# Fitting a minibinder to a β-sheet surface of a Rhodobacterales Tat pathway signal sequence domain protein

A site built from β-strands asks a binder to do several kinds of chemistry at once: cover nonpolar side chains, accommodate the charges among them, and avoid burying backbone groups without a hydrogen-bonding partner. The site on this target, a Tat pathway signal sequence domain protein from Rhodobacterales, posed that problem with strands that mixed leucine, valine and phenylalanine with acidic and basic residues. All structures and binding outcomes described here were computed rather than measured.

Target sequence: MKIAAIIAYLLTSAIGAAAEDTNSNAQITVELNTIEPVETGCQATFLTTNEHKEDVEKIVFEAVLFDTEGAVVLLTLFDFGSIPAGRPRVRQFVIPQQDCDALGSILINGVTTCSGADLTASICEAGVVVLSRTDIELLG

Starting binder sequence: SSPEGERLKQALMRDGQARVDRMIAEGDVSPEKLAKVNFDMLATVHRIAPVLSEEDIAEIYRFMFKLGREVYEARQALGLDSLMGLTPN

In silico complex, binder last:
Amino acid sequence: MKIAAIIAYLLTSAIGAAAEDTNSNAQITVELNTIEPVETGCQATFLTTNEHKEDVEKIVFEAVLFDTEGAVVLLTLFDFGSIPAGRPRVRQFVIPQQDCDALGSILINGVTTCSGADLTASICEAGVVVLSRTDIELLG
Amino acid sequence: SSPEGERLKQALMRDGQARVDRMIAEGDVSPEKLAKVNFDMLATVHRIAPVLSEEDIAEIYRFMFKLGREVYEARQALGLDSLMGLTPN
Repeated sequence: MKIAAIIAYLLTSAIGAAAEDTNSNAQITVELNTIEPVETGCQATFLTTNEHKEDVEKIVFEAVLFDTEGAVVLLTLFDFGSIPAGRPRVRQFVIPQQDCDALGSILINGVTTCSGADLTASICEAGVVVLSRTDIELLG
Repeated sequence: SSPEGERLKQALMRDGQARVDRMIAEGDVSPEKLAKVNFDMLATVHRIAPVLSEEDIAEIYRFMFKLGREVYEARQALGLDSLMGLTPN
């Protein structure tokens, strides 16, 4: 059984039950735009947008990286910093010592931090939408 | 989970915690060293998977995220760059 399915199952089922009051139908879109080998590993470039009315001052994602056979190869945090309301941001991460060709998919497993006026990790996570322009799937 | 699986799970998590605690105590909190802890723990999970339940594996992964968060926070306290990232300016 795939390890990512276990983690996603445990985390997502707990969050989906608490729909009290949200101004937060707004989305935070995370697009995996490019994957490129670099000297120190594999560079992933993301494009993000924020539909909330408030600036995101800091957002940090939990991520699970899988190889092409579906095995977990890295569990990490991606600190995307700020994402101003209505203004896209590009963020790049180098996955150390990782062959890009061996990387099969990336799961955005959740949001550990989301700060800004009236923003919480739960509010931000509820609106996260992922997509990929690359052969590597972005899941979430 | 089996008694053997429980014992091995706890030993793995204790060893991982000890490595991260040492990194933080020494002020040596690089993303490369965290990735090495990750790789070593995942290699162990692969070897002992036959005695682990799905719940055991999920718990180990949540624990590994906790370790990553601790390193991230230690790096922030030292004023270092974001874990595993380049930030465009």

The 89-residue minibinder met the target through its second helix, its third helix and its C-terminal loop. Each mutant was made from the best design so far and compared with it, and every mutation was in the binder.

## 1. G85E

The predicted binding call for G85E against the target was a gain. Gly85, in the binder's C-terminal loop, had only grazed target Gln92 and Phe93. The glutamate that replaced it lay near target Asp79, a pairing of negative charges that would ordinarily be unfavorable, so the contacts did not explain the improvement. G85E was carried forward.

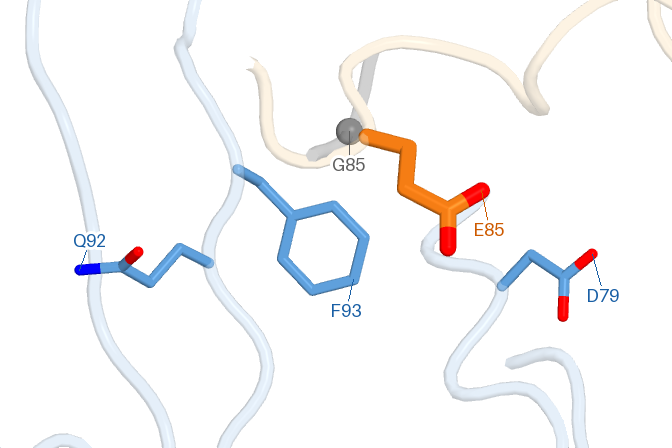
G85E, with the old residue in gray, the new side chain in orange, and target Asp79, Gln92 and Phe93 in blue. These views use one predicted model apiece and draw its polar contacts as dashes; the text goes by what most predictions agree on, which may be fewer bonds.

## 2. Y72K

In the event of Y72K, affinity for the target was expected to decrease sharply. Tyr72, on binder helix 3, had hydrogen-bonded to target Lys58 and Asp79 while resting against Leu77 and Asp79. With lysine there, the binder could not be placed reliably on the target.

Although lysine could in principle pair with Asp79, it would bring a positive charge toward Lys58, and it lacks both a flat ring and a hydroxyl that can donate and accept hydrogen bonds. That combination probably suited tyrosine to this mixed patch. Tyr72 stayed.

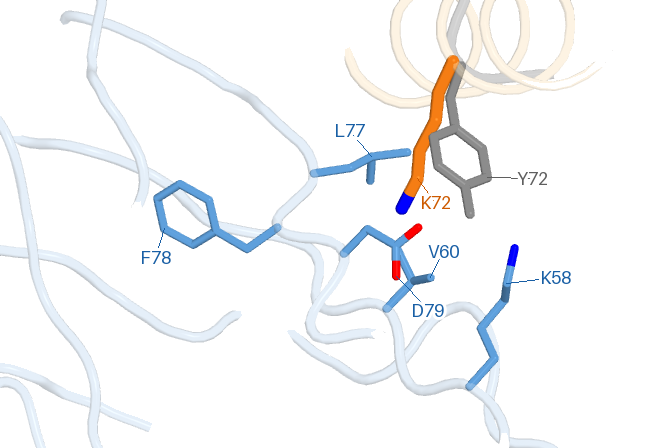
Y72K laid onto the earlier design's pose, with target Lys58, Val60, Leu77, Phe78 and Asp79.

## 3. F65Y

Owing to F65Y, the complex was predicted to weaken greatly. Phe65, on binder helix 3, had lain across target Glu62, Ala63, Val64 and Leu75, and the tyrosine mutant yielded no trustworthy bound arrangement. The only chemical difference was a hydroxyl at the tip of the ring. It may have had no room, or may have been stripped of water without finding a partner, but there were no dependable new contacts to settle the question. Phe65 was retained.

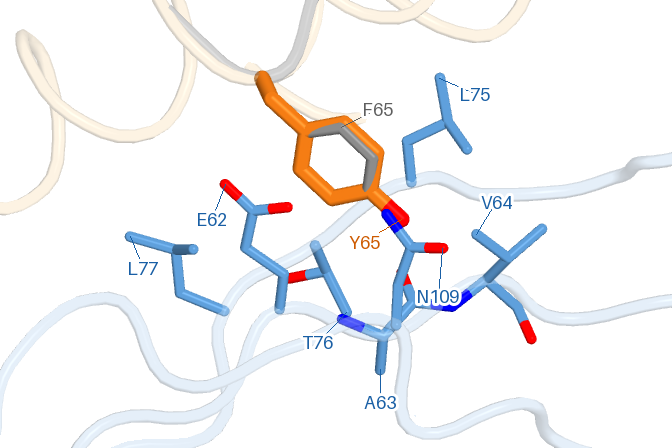
F65Y superimposed on the earlier design's pose, among target residues including Glu62, Ala63, Val64 and Leu75.

## 4. G68L

In the G68L variant, the modelled interaction with the target was greatly strengthened. Gly68 sat on binder helix 3 between Phe65 and Tyr72, on the same face, and had scarcely reached target Leu77. Leucine extended onto target Leu75, Thr76 and Leu77.

The likely explanation was that it filled a gap between the aromatic residues and buried more of a largely nonpolar strand. Leucine also favors a helix more than glycine does, which may have helped. G68L joined G85E in the best design so far.

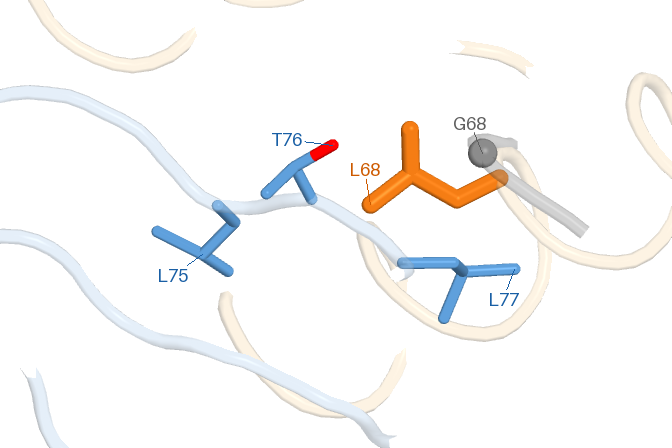
G68L beside target Leu75, Thr76 and Leu77.

## 5. N89Q

Under N89Q, predicted affinity for the target held about steady. Asn89, the binder's last residue, had touched target Val90, whereas glutamine, the same amide on a longer arm, made no lasting contact. Chain ends are often mobile, so the lost contact was probably worth little. The mutation was not kept.

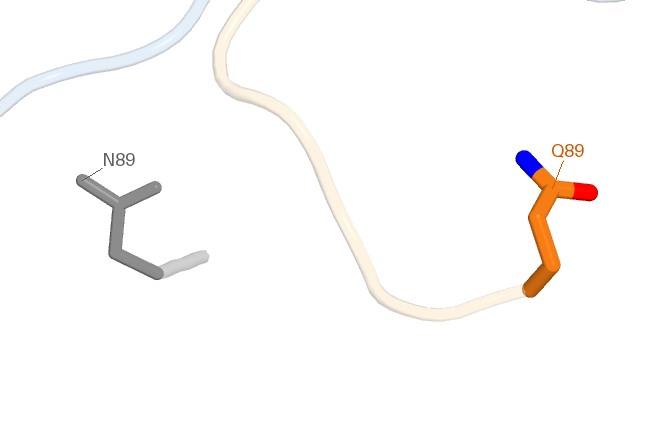
N89Q, with the old binder laid onto the new pose and no target residue near enough to draw.

## 6. P88S

The computed binding call for P88S was essentially no change. In the best design so far, Pro88 of the binder loop only brushed target Gln92, and serine found no consistent partner. Exchanging a rigid ring for a small polar side chain made so little difference that the end of the loop seemed to need neither proline's stiffness nor its surface. Pro88 remained.

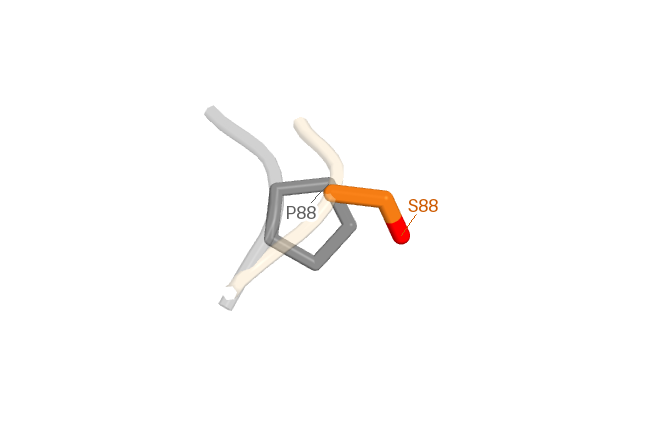
P88S, with no target residue close enough to be shown.

## 7. E54M

With E54M, affinity for the target was expected to stay roughly where it was. Glu54, on binder helix 3, had leaned on target Ala5, and methionine reached both Ala5 and Ile6. These residues lay near the target's N-terminus, outside the strands of the main site, and extra nonpolar contact there apparently added little. E54M was not carried forward.

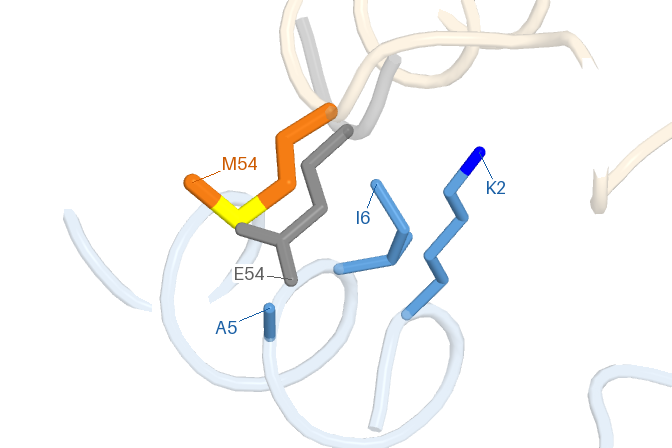
E54M near target Lys2, Ala5 and Ile6.

## 8. L86M

After L86M, the modelled complex stayed about as stable as before. Leu86, in the binder loop, had rested against target Gln92 and Phe93. Methionine lay instead against target Gln43 and Val94, and its backbone hydrogen-bonded to that of Gln92. Such a bond requires no particular side chain, and the two similarly sized nonpolar residues appeared to offer contacts of comparable value. Leu86 was kept.

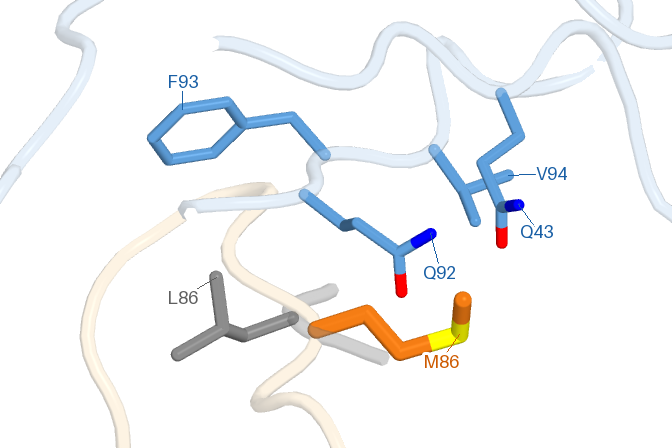
L86M with target Gln43, Gln92, Phe93 and Val94.

## 9. E54A

In the E54A variant, the predicted interaction with the target was preserved. Shortening binder Glu54 to alanine removed both its charge and its contact with target Ala5, leaving no persistent contact at this position. Together with E54M, this suggested that the interface depended little on this part of helix 3, since neither adding nor removing contact mattered. Glu54 again stayed.

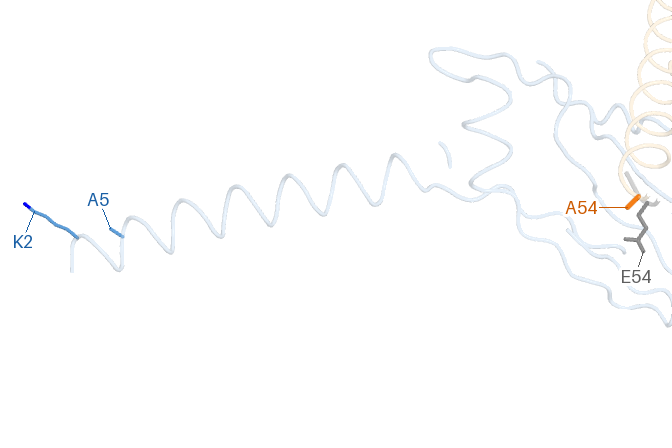
E54A near target Lys2 and Ala5.

## 10. F39R

Under F39R, predicted affinity for the target went up substantially. Phe39, on binder helix 2, had made no sustained contact with the target. Arginine lay against target Leu74 and hydrogen-bonded to the backbone of target Pro96. Nearby, binder Ala35 gained contact with target Pro96, and binder Asn38 settled against target Leu75.

Arginine plausibly suited the spot because its aliphatic stem can cover a leucine while its tip donates a hydrogen bond to a backbone carbonyl. The neighboring gains suggested that helix 2 also sat more snugly. F39R was carried forward with G68L and G85E.

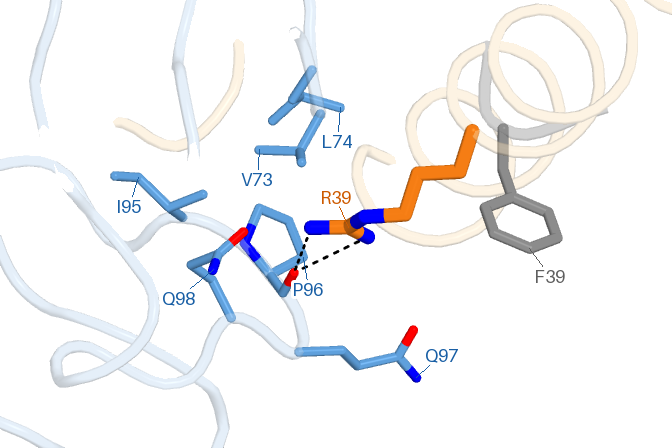
F39R with target Val73, Leu74, Ile95, Pro96, Gln97 and Gln98.

## 11. E85D

For E85D, the predicted binding call was no appreciable change. In the best design so far, Glu85 of the binder loop now touched target Phe93. Aspartate did the same, and binder Thr87 picked up a contact with target Arg91. The length of the acidic side chain thus seemed unimportant, though the comparison could not show whether the charge itself mattered. Glu85 was retained.

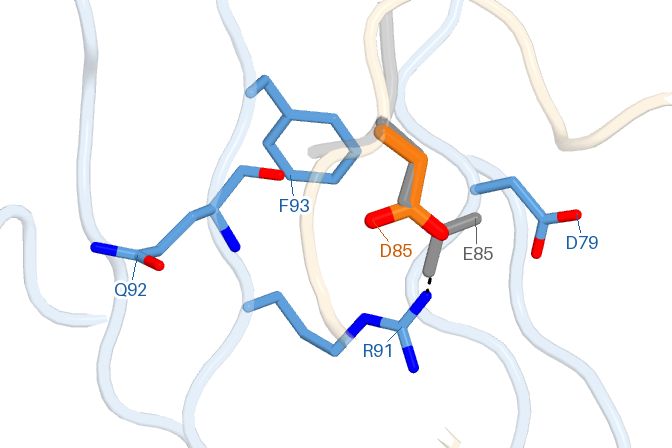
E85D with target Asp79, Arg91, Gln92 and Phe93.

## 12. Y61V

In the event of Y61V, affinity for the target was expected to stay put. Tyr61, on binder helix 3, had covered target Val72 and Leu75, while the smaller valine only just reached Leu75. Unlike the aromatic residues at binder positions 65 and 72, this one proved replaceable, perhaps because other binder residues, including Leu42 and Met64, shared the same patch. Y61V was not adopted.

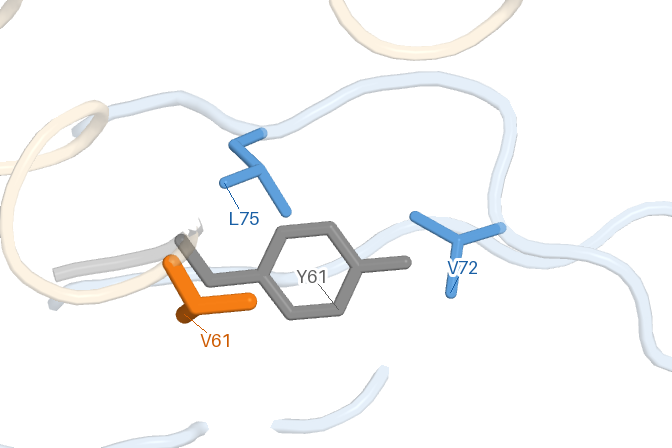
Y61V beside target Val72 and Leu75.

## 13. A35V

With A35V, the computed complex remained about as strong as before. Ala35, on binder helix 2, had touched target Pro96, and valine reached target Leu74 as well. Binder Arg39 lost its own contact with Leu74 while gaining a hydrogen bond to the backbone of target Gln97, and binder Met84 lost touch with target Phe78. The added bulk seemed to redistribute contacts without improving the overall fit. Ala35 stayed.

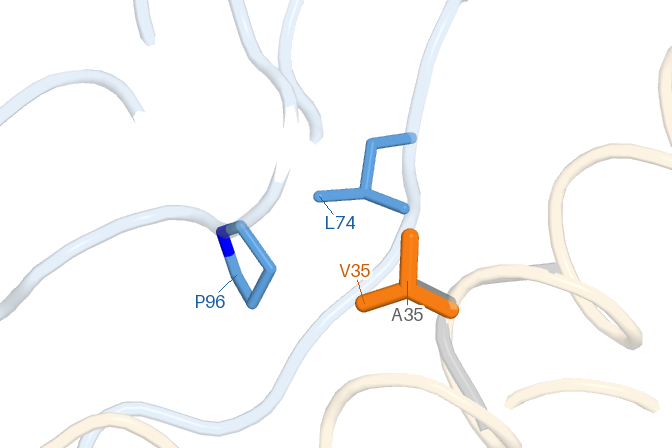
A35V with target Leu74 and Pro96.

## 14. L68W

In the L68W variant, the modelled interaction with the target was weakened. Leu68, on binder helix 3, had fitted against target Leu75, Thr76 and Leu77. Tryptophan still met the leucines and hydrogen-bonded to the backbone of Leu75, but it gave up Thr76, and binder Met84 lost contact with target Val94.

Read alongside G68L, this pointed to a space of limited size: glycine probably left it empty, leucine filled it, and the broad indole fitted less well despite its hydrogen bond. Leu68 was kept.

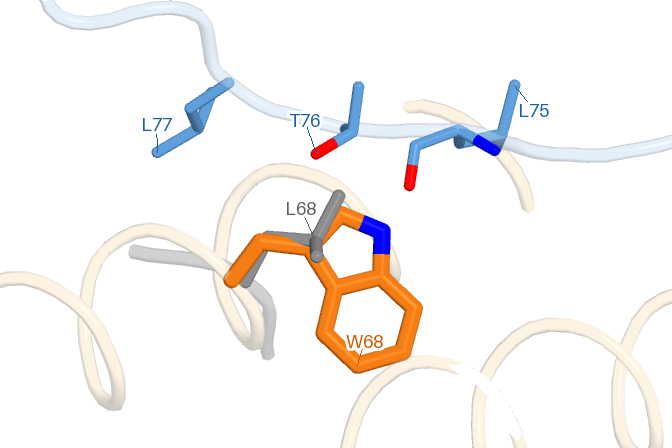
L68W beside target Leu75, Thr76 and Leu77.

## 15. M84F

Under M84F, computed affinity for the target held roughly steady. Met84, in the binder loop, had nestled among target Thr76, Phe78, Val94, Ile95 and Pro96, with its backbone hydrogen-bonded to that of Val94. Phenylalanine preserved that bond but lay against only Thr76 and Pro96. Elsewhere, binder Arg69 gained contact with target Thr112, and binder Ala35 parted from target Pro96. The surviving backbone pairing and a large nonpolar side chain may have been enough to hold the loop. Met84 remained.

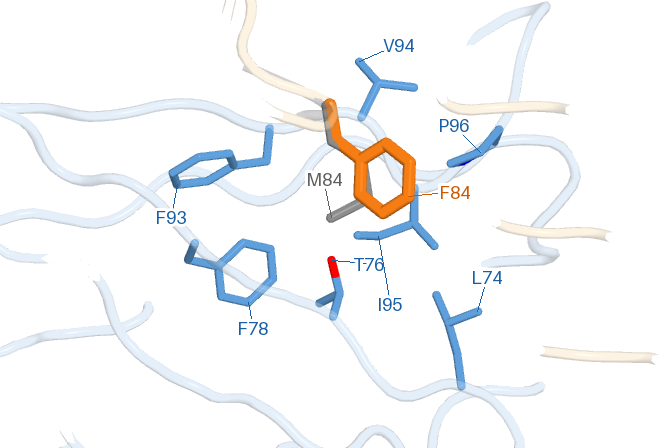
M84F among target residues including Thr76, Phe78, Val94, Ile95 and Pro96.

## 16. S82A

The predicted binding call for S82A was little or no change. Ser82, in the binder loop, had hydrogen-bonded to target Asp79 in the starting design, but in the best design so far it simply rested against that residue. Alanine did likewise, which suggested that the hydroxyl was dispensable. Binder Leu86 gained contact with target Phe93, while the side chain of binder Met84 lost contact with target Val94. S82A was not kept.

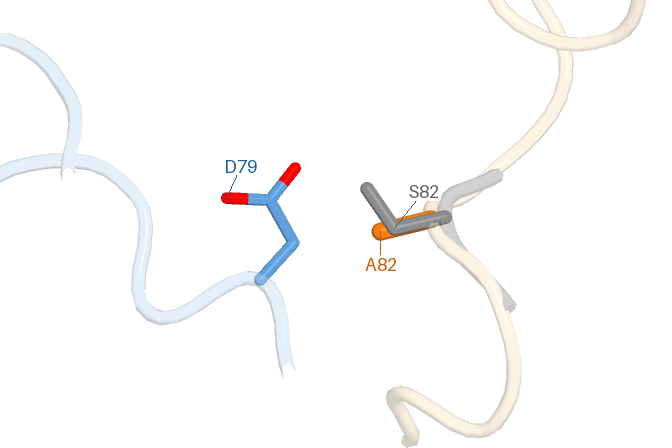
S82A next to target Asp79.

## The final design

The best design overall was the tenth mutant, which combined F39R, G68L and G85E. It was predicted to bind far better than the starting design, and its interface was modelled with confidence.

Final binder sequence: SSPEGERLKQALMRDGQARVDRMIAEGDVSPEKLAKVNRDMLATVHRIAPVLSEEDIAEIYRFMFKLLREVYEARQALGLDSLMELTPN

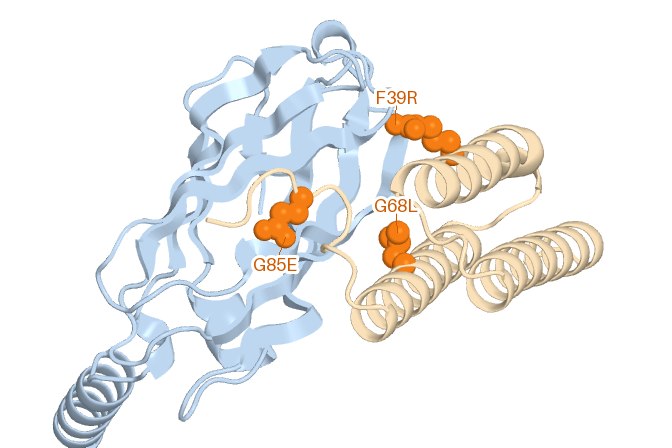
The whole final complex, with the target in pale blue, the binder in pale orange, and the side chains changed by F39R, G68L and G85E as orange spheres.

## What this target wants from a binder

The predictions favored a continuous ridge of Phe65, Leu68 and Tyr72 along binder helix 3, covering the target strand from Leu75 to Asp79. Position 65 called for a plain aromatic ring, position 68 for a medium-sized aliphatic side chain, and position 72 for a ring able to hydrogen-bond with target Lys58 and Asp79. On helix 2, they favored arginine at position 39, long enough to lie on target Leu74 and donate a hydrogen bond to the backbone of Pro96.

In the loop, binder Met84 and Leu86 paired with the backbones of target Val94 and Gln92, and each tolerated another large nonpolar residue. Position 85 did better with glutamate than glycine, for unclear reasons, and aspartate served about equally. Other supports were never varied: binder Asn38 and His46 bonded to the target backbone, binder Leu42 covered target Val72 through Leu75, and binder Arg69 formed a salt bridge with target Glu62.

The mutations tried at binder positions 35, 54, 61, 82, 88 and 89 made little predicted difference. The ones to avoid, according to the predictions, were those that altered the helix 3 ridge: a hydroxyl on the ring at 65, lysine in place of tyrosine at 72 and, less severely, the bulk of tryptophan at 68.